Client: Which surface does this nanobody cover on BamE, a subunit of the beta-barrel assembly machine from Burkholderiaceae?

Target: MSRRFAWLRACALILVISACAQPHQQIQPGADEASVIARLGPPRETYNLPDGGRRLMWPTQPMGTTTTAVDIDASGKVVSARQVLQASEFARAQVGVWTRDDVLVNFGRPFETSYFRRMQREVWSYRYQENNITNLIFSFYFDDQGILRLTQKTPDTTRDPSMRGRF

Starting binder: QVQLQESGGGLVQAGGSLRLSCAASGSVSPNAMWTWYRQAPGKQREWVATMIGSDNKDYASSVEGRFTLSRDNAKNTVYLQMNSLKPEDTAVYYCNLQQGGTEYWGQGTQVTVSS

This is the structural model for those sequences.
């Protein structure tokens, strides 16, 4: 009668969470607003939401290409955290329906505003990336009543002179 | 280098219709901005309509609901369908293309709407 201890080296499975996560990926629904501020610092922009909540934003404009948005409910809890400067978010804009305020609450302040006199349109522009490589500008055109009439995607040639044949 | 050629102008009675075409020779970006302008005698050039890509269309208030933009990507051509024409629509119509930081103009086509 002999028991053989197969010596098994217990390999401690260290779950190493990759440190490459974007800021919004580290914010969990249900977290307190204070924990968000501790992680990201004070927000640069804050917007009221219709249900008594708030949207907090950390833009990297004018030089950067991202804006983190965290929605906080009326009780001070995180509802969602997103990176809002991307194609899927811009695609939600409803031409003919959205106003300047809708664009502002969804994407924050633009890095540049201009007036296209020949069309009589105010233009708001945002820097962003597609596929983490391609530097682009997304622009919103508003009529004199502040209604969104056009959107435009153009290359940001000031940031990536190596872009070729992208249109 | 791109060259633009307008066509489809002419004389039409009020309430009638015309379709203008603007064909580009050369390479045109899928996201190029196509614009129609018009200029009546003695007046400043006026913006009419703009199309970016295939789905973004914008119209001056004076023509919205009466004029419709469309395009044929295979032919590098943009169309302006003009319905319910009024004498006030009488002008030379110019096609404009912006892409890659460069602006191109056609020579214009005359539209005359008689009462």

Consultant: Mostly beta strands, including the target's Arg149 to Gln152, plus a loop bearing Arg118 and Met119. Numbering is sequential along each chain, not by an antibody scheme. All structures and outcomes here are computed, with no experimental check.

Client: In the binder's CDR2, Ile52 rests against the target's Leu150 and Gln152, while Asn56 touches Leu150 and hydrogen-bonds to Thr151. How does I52L+N56Y compare with the reference, our best design so far?

Consultant: It is predicted to bind far worse, with no reliable placement on the target. Tyrosine may be too bulky to keep the Thr151 bonds, or leucine may fit poorly.

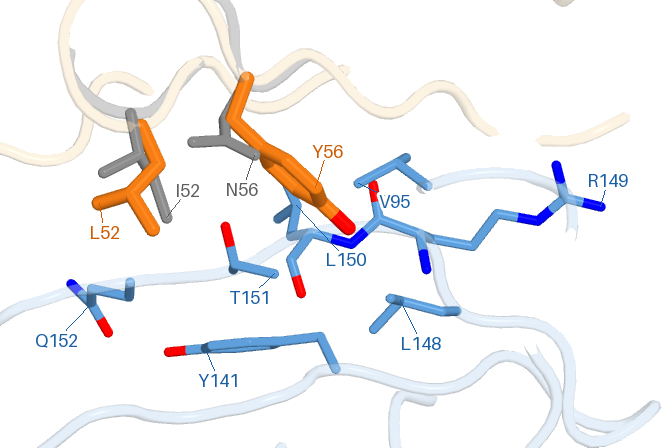
I52L+N56Y overlaid on the reference pose near Leu150, Thr151 and Gln152, with old side chains gray, new ones orange and target residues blue. Each close-up shows one of several predicted models, with close polar atoms joined by dashes; the text goes by what most predictions agree on, which may be fewer bonds.

Client: The binder's Asp58 in CDR2 and Glu103 in CDR3 form salt bridges with the target's Arg121 and Arg118, respectively. How does D58N+E103W look?

Consultant: Very poor: predicted binding deteriorates sharply, and no convincing complex forms. Both arginines lose their negative partners, a likely cause.

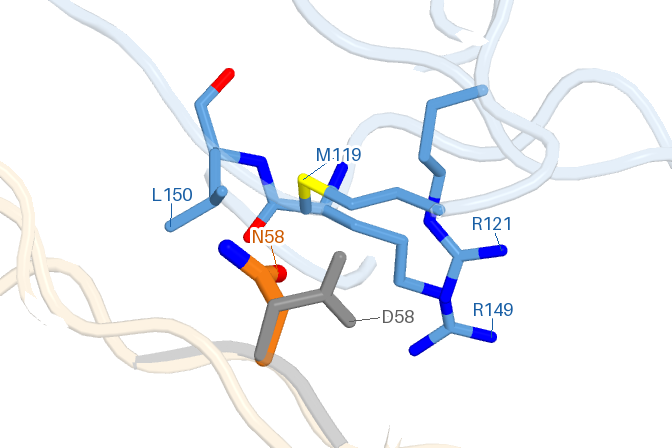
D58N overlaid on the reference pose beside Arg121 and Arg149.

Client: Our Pro30 in CDR1 has no consistent contact, and Thr50 in CDR2 lies against the target's Met119 and Leu150. Does P30Q+T50N weaken or strengthen the grip?

Consultant: It weakens the modelled grip greatly, leaving the position uncertain. Asparagine may be too polar for those greasy neighbours, or losing proline may loosen CDR1.

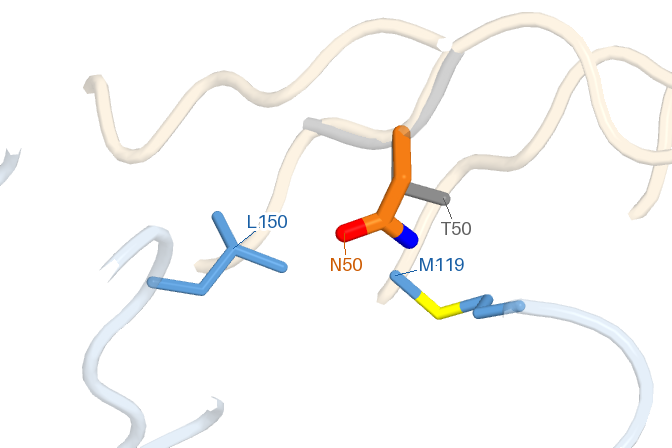
T50N overlaid on the reference pose near Met119 and Leu150.

Client: What is expected of D58T+E103W, at the binder's two salt-bridging positions?

Consultant: Binding is likely much impaired, with no dependable pose. Threonine, like asparagine, cannot supply a charge for Arg121, though the tryptophan could also be responsible.

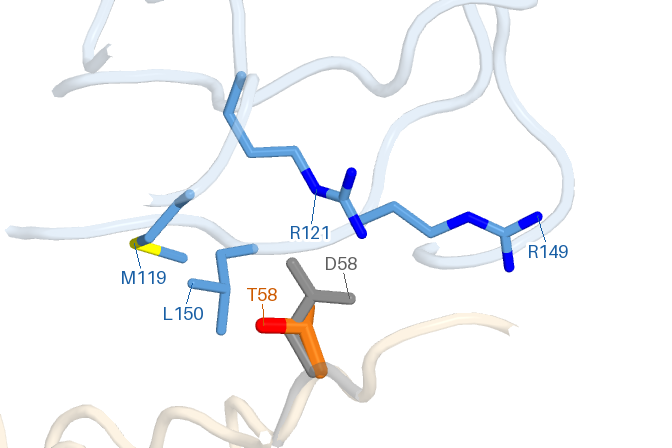
D58T overlaid on the reference pose beside Arg121 and Leu150.

Client: What would you expect from D58N+E103D, at those same two acids?

Consultant: Expect much weaker binding, with no settled arrangement. Keeping a charge at 103 is not enough here: aspartate may fall short of Arg118, or neutralizing 58 may be costly by itself.

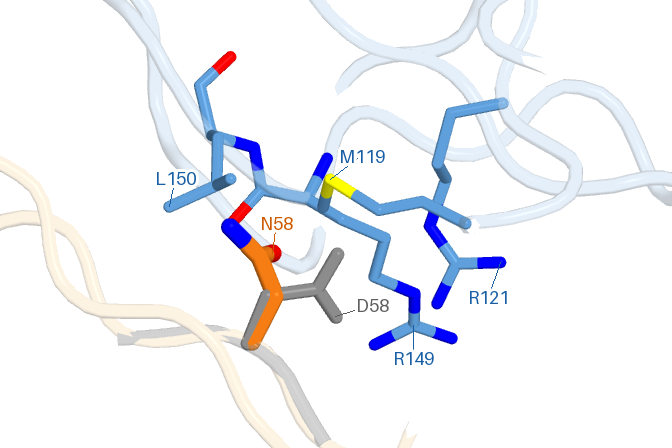
D58N overlaid on the reference pose near Met119 and Arg121.

Client: How does I52M+E103D compare, replacing our contact with Leu150 and Gln152 and our bridge to Arg118?

Consultant: It is predicted to bind far worse and finds no trustworthy position. Asp58 is intact, so the trouble may be the shortened acid, the longer methionine or both.

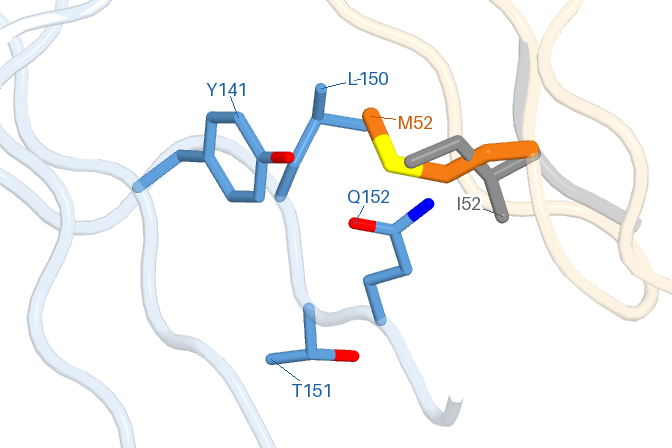
I52M overlaid on the reference pose near Leu150 and Gln152.

Client: How does I52T+N56Q look, at the two binder residues lying along the target's Leu150 to Gln152?

Consultant: Promising: predicted binding improves, and this becomes the reference. Thr52 still touches Leu150, while Gln56 keeps both hydrogen bonds to Thr151 and reaches the target's Val95. Our Asn31 gains a backbone hydrogen bond to Gln152, though Met33 eases off Tyr141. A smaller residue and a longer amide may together seat the loop better.

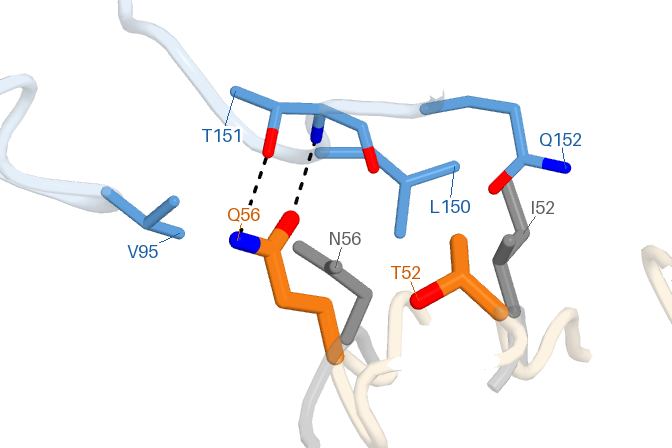
I52T+N56Q with Val95, Leu150, Thr151 and Gln152.

Client: Our Met33 in CDR1 now only grazes the target's Phe116, Tyr141 and Gln152, and Thr52 meets Leu150. Does M33D+T52L weaken or strengthen the grip?

Consultant: It greatly weakens the predicted grip, and no credible pose remains. A charge beside aromatic rings may be costly, and leucine may crowd the strand.

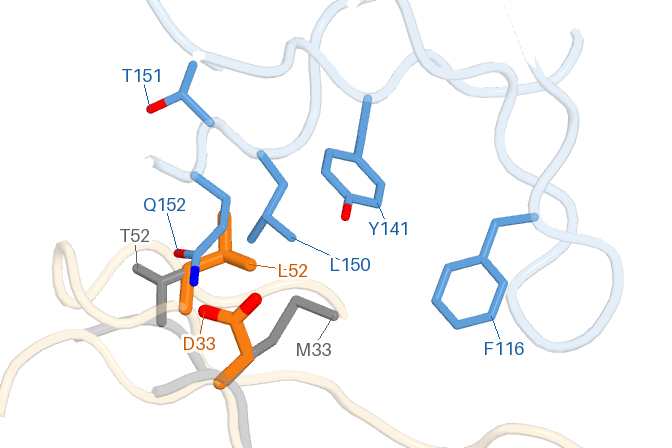
M33D+T52L overlaid on the reference pose near Phe116, Tyr141 and Leu150.

Client: Our Thr50 touches Met119 and Leu150, and Gln56 meets Val95, Leu150 and Thr151. What is the expected outcome of T50L+Q56H?

Consultant: Likely far below the reference, with the placement unresolved. Leucine may overfill its space, or histidine's ring may not reproduce the amide's hydrogen bonds.

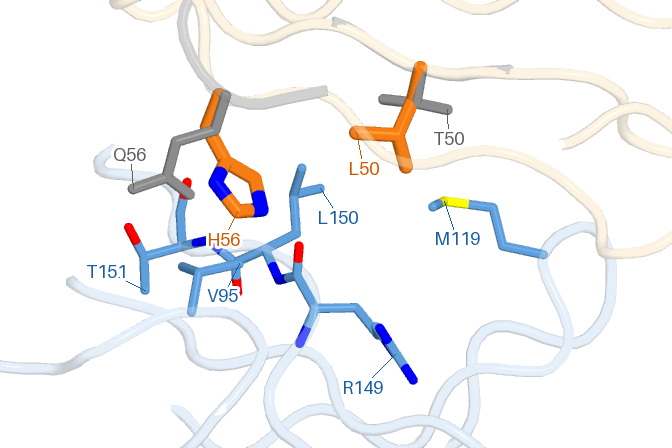
T50L+Q56H overlaid on the reference pose near Met119, Leu150 and Thr151.

Client: What would you expect from M33I+Q56N, changing our light contact with the aromatics and our partner for Thr151?

Consultant: Expect much weaker binding, with no reliable complex. Asparagine bonded to Thr151 in the starting design, which casts suspicion on the branched isoleucine, although Thr52 might need glutamine alongside it.

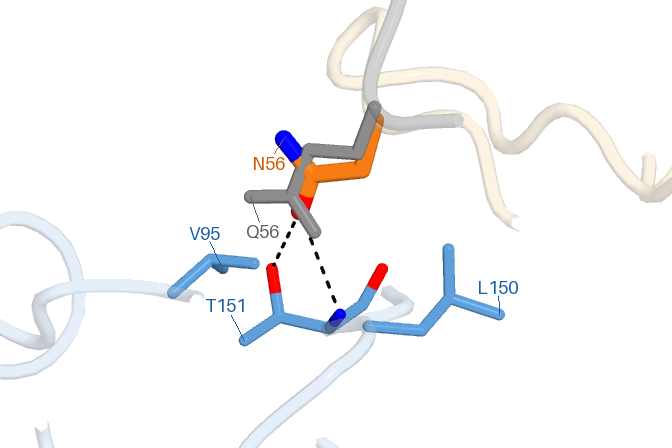
Q56N beside Val95, Leu150 and Thr151.

Client: In CDR2, Gly53 just brushes the target's Gln152, and Asp55 has no lasting contact. How does G53D+D55G compare?

Consultant: It is predicted to bind better and becomes the reference. Asp53 still only brushes Gln152 and Gly55 makes no regular contact, so contacts do not explain the gain. Moving the glycine might suit the turn.

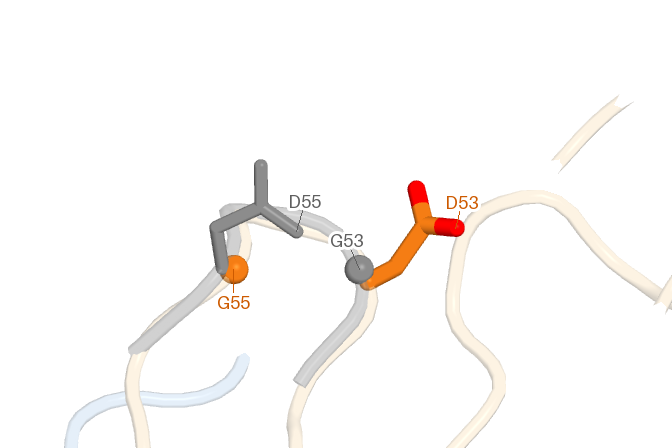
G53D+D55G, with no target residue close enough to be drawn.

Client: In CDR3, Gly100 makes no consistent contact, while Glu103 pairs with the target's Arg118. How does G100N+E103V look?

Consultant: Very poor: computed binding drops steeply, without a believable pose. Valine cannot form the salt bridge, and replacing glycine may also strain the loop.

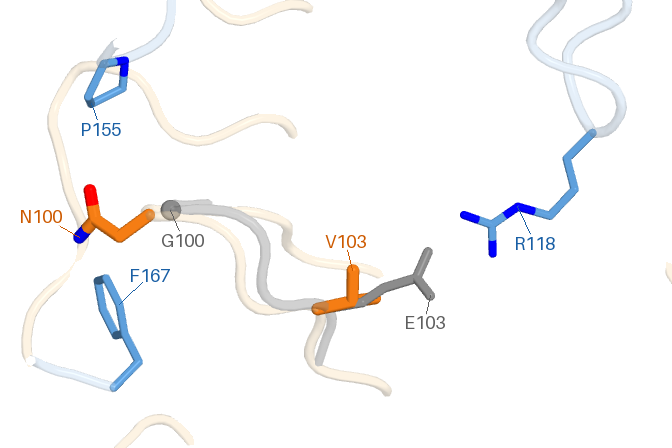
G100N+E103V overlaid on the reference pose near Arg118, Pro155 and Phe167.

Client: Our Asn31 in CDR1 touches the target's Lys153 and bonds through the backbone to Gln152, and Thr52 sits on Leu150. Does N31K+T52S weaken or strengthen the grip?

Consultant: It strengthens the modelled grip, so both changes carry forward. Lys31 keeps its predecessor's contacts and adds the target's Leu136 and Pro155, while Ser52 gains a hydrogen bond to the Thr151 backbone. Our Asp53 now bonds to the Lys153 backbone and Met33 settles against Gln152, though Asp58 slips off Arg149. Serine may let the loop sit closer while lysine's long chain covers more surface.

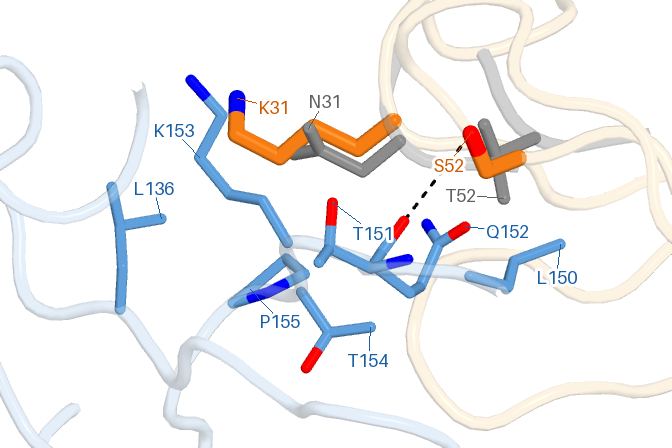
N31K+T52S with Leu136, Leu150, Thr151, Lys153 and Pro155.

Client: Our Lys57 in CDR2 skims the target's Arg149, and Glu103 still bridges to Arg118. What is expected of K57R+E103Y?

Consultant: Binding is likely much impaired, with no well-defined pose. Arginine preserves the charge at 57, so the lost salt bridge is the likelier cause.

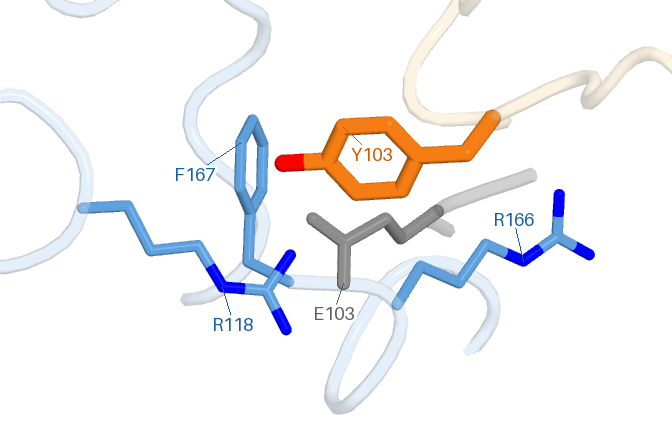
E103Y near Arg118, Arg166 and Phe167.

Client: Our Lys31 lies across Leu136, Lys153 and Pro155, and Lys57 skims Arg149. What would you expect from K31Y+K57D?

Consultant: Expect stronger binding, probably, making this the reference. Tyr31 keeps the same contacts, including the backbone bond to Gln152, and Asp57 only grazes Arg149 and Leu150. Our framework Tyr37 gains a hydrogen bond to Arg118, while Thr50 leaves Leu150. The ring may cover its patch better, and shedding two positive charges may suit this basic surface.

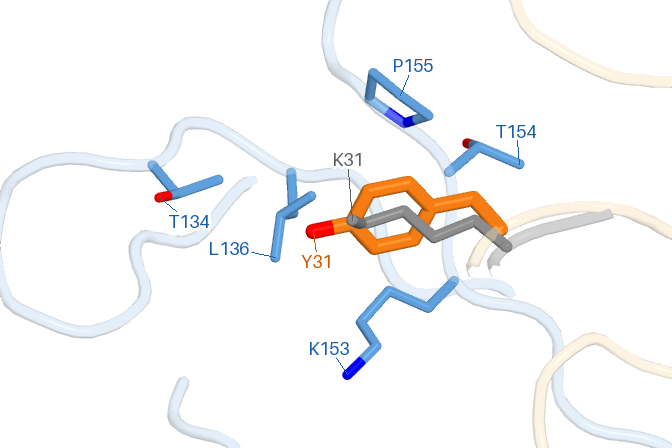
K31Y beside Leu136, Lys153 and Pro155.

Client: Which design is best overall?

Consultant: That last variant, carrying N31Y+I52S+G53D+D55G+N56Q+K57D. It is predicted to bind far better than the start, with a confidently modelled interface.

Final binder: QVQLQESGGGLVQAGGSLRLSCAASGSVSPYAMWTWYRQAPGKQREWVATMSDSGQDDYASSVEGRFTLSRDNAKNTVYLQMNSLKPEDTAVYYCNLQQGGTEYWGQGTQVTVSS

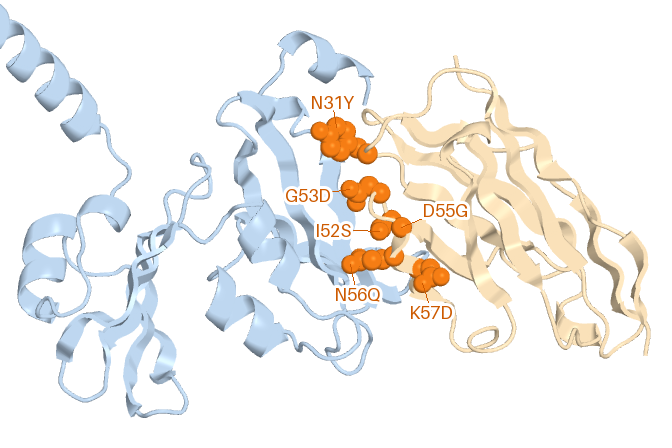
The final complex, with the target pale blue, the binder pale orange and side chains that differ from the start as orange spheres.

Client: What does this target want from a binder?

Consultant: The predictions favor acids facing its arginines: Asp58 for Arg121 and Glu103 for Arg118, with framework Tyr37 and Trp47 lying against the same region. Along the target's Leu150 to Lys153, they favor hydrogen bonding from a small Ser52, from Asp53 and from the amide of Gln56. They also favor Tyr31 over Leu136 and Pro155, Thr50 against Met119 and Met33 against Gln152, with Gly55 in the turn and an acid at 57.

They argue against neutralizing either salt bridge, shortening Glu103, putting leucine or methionine at 52 or a ring at 56, and replacing Met33 or Thr50 with the residues tried. Every variant makes two changes, so these individual preferences remain inferences.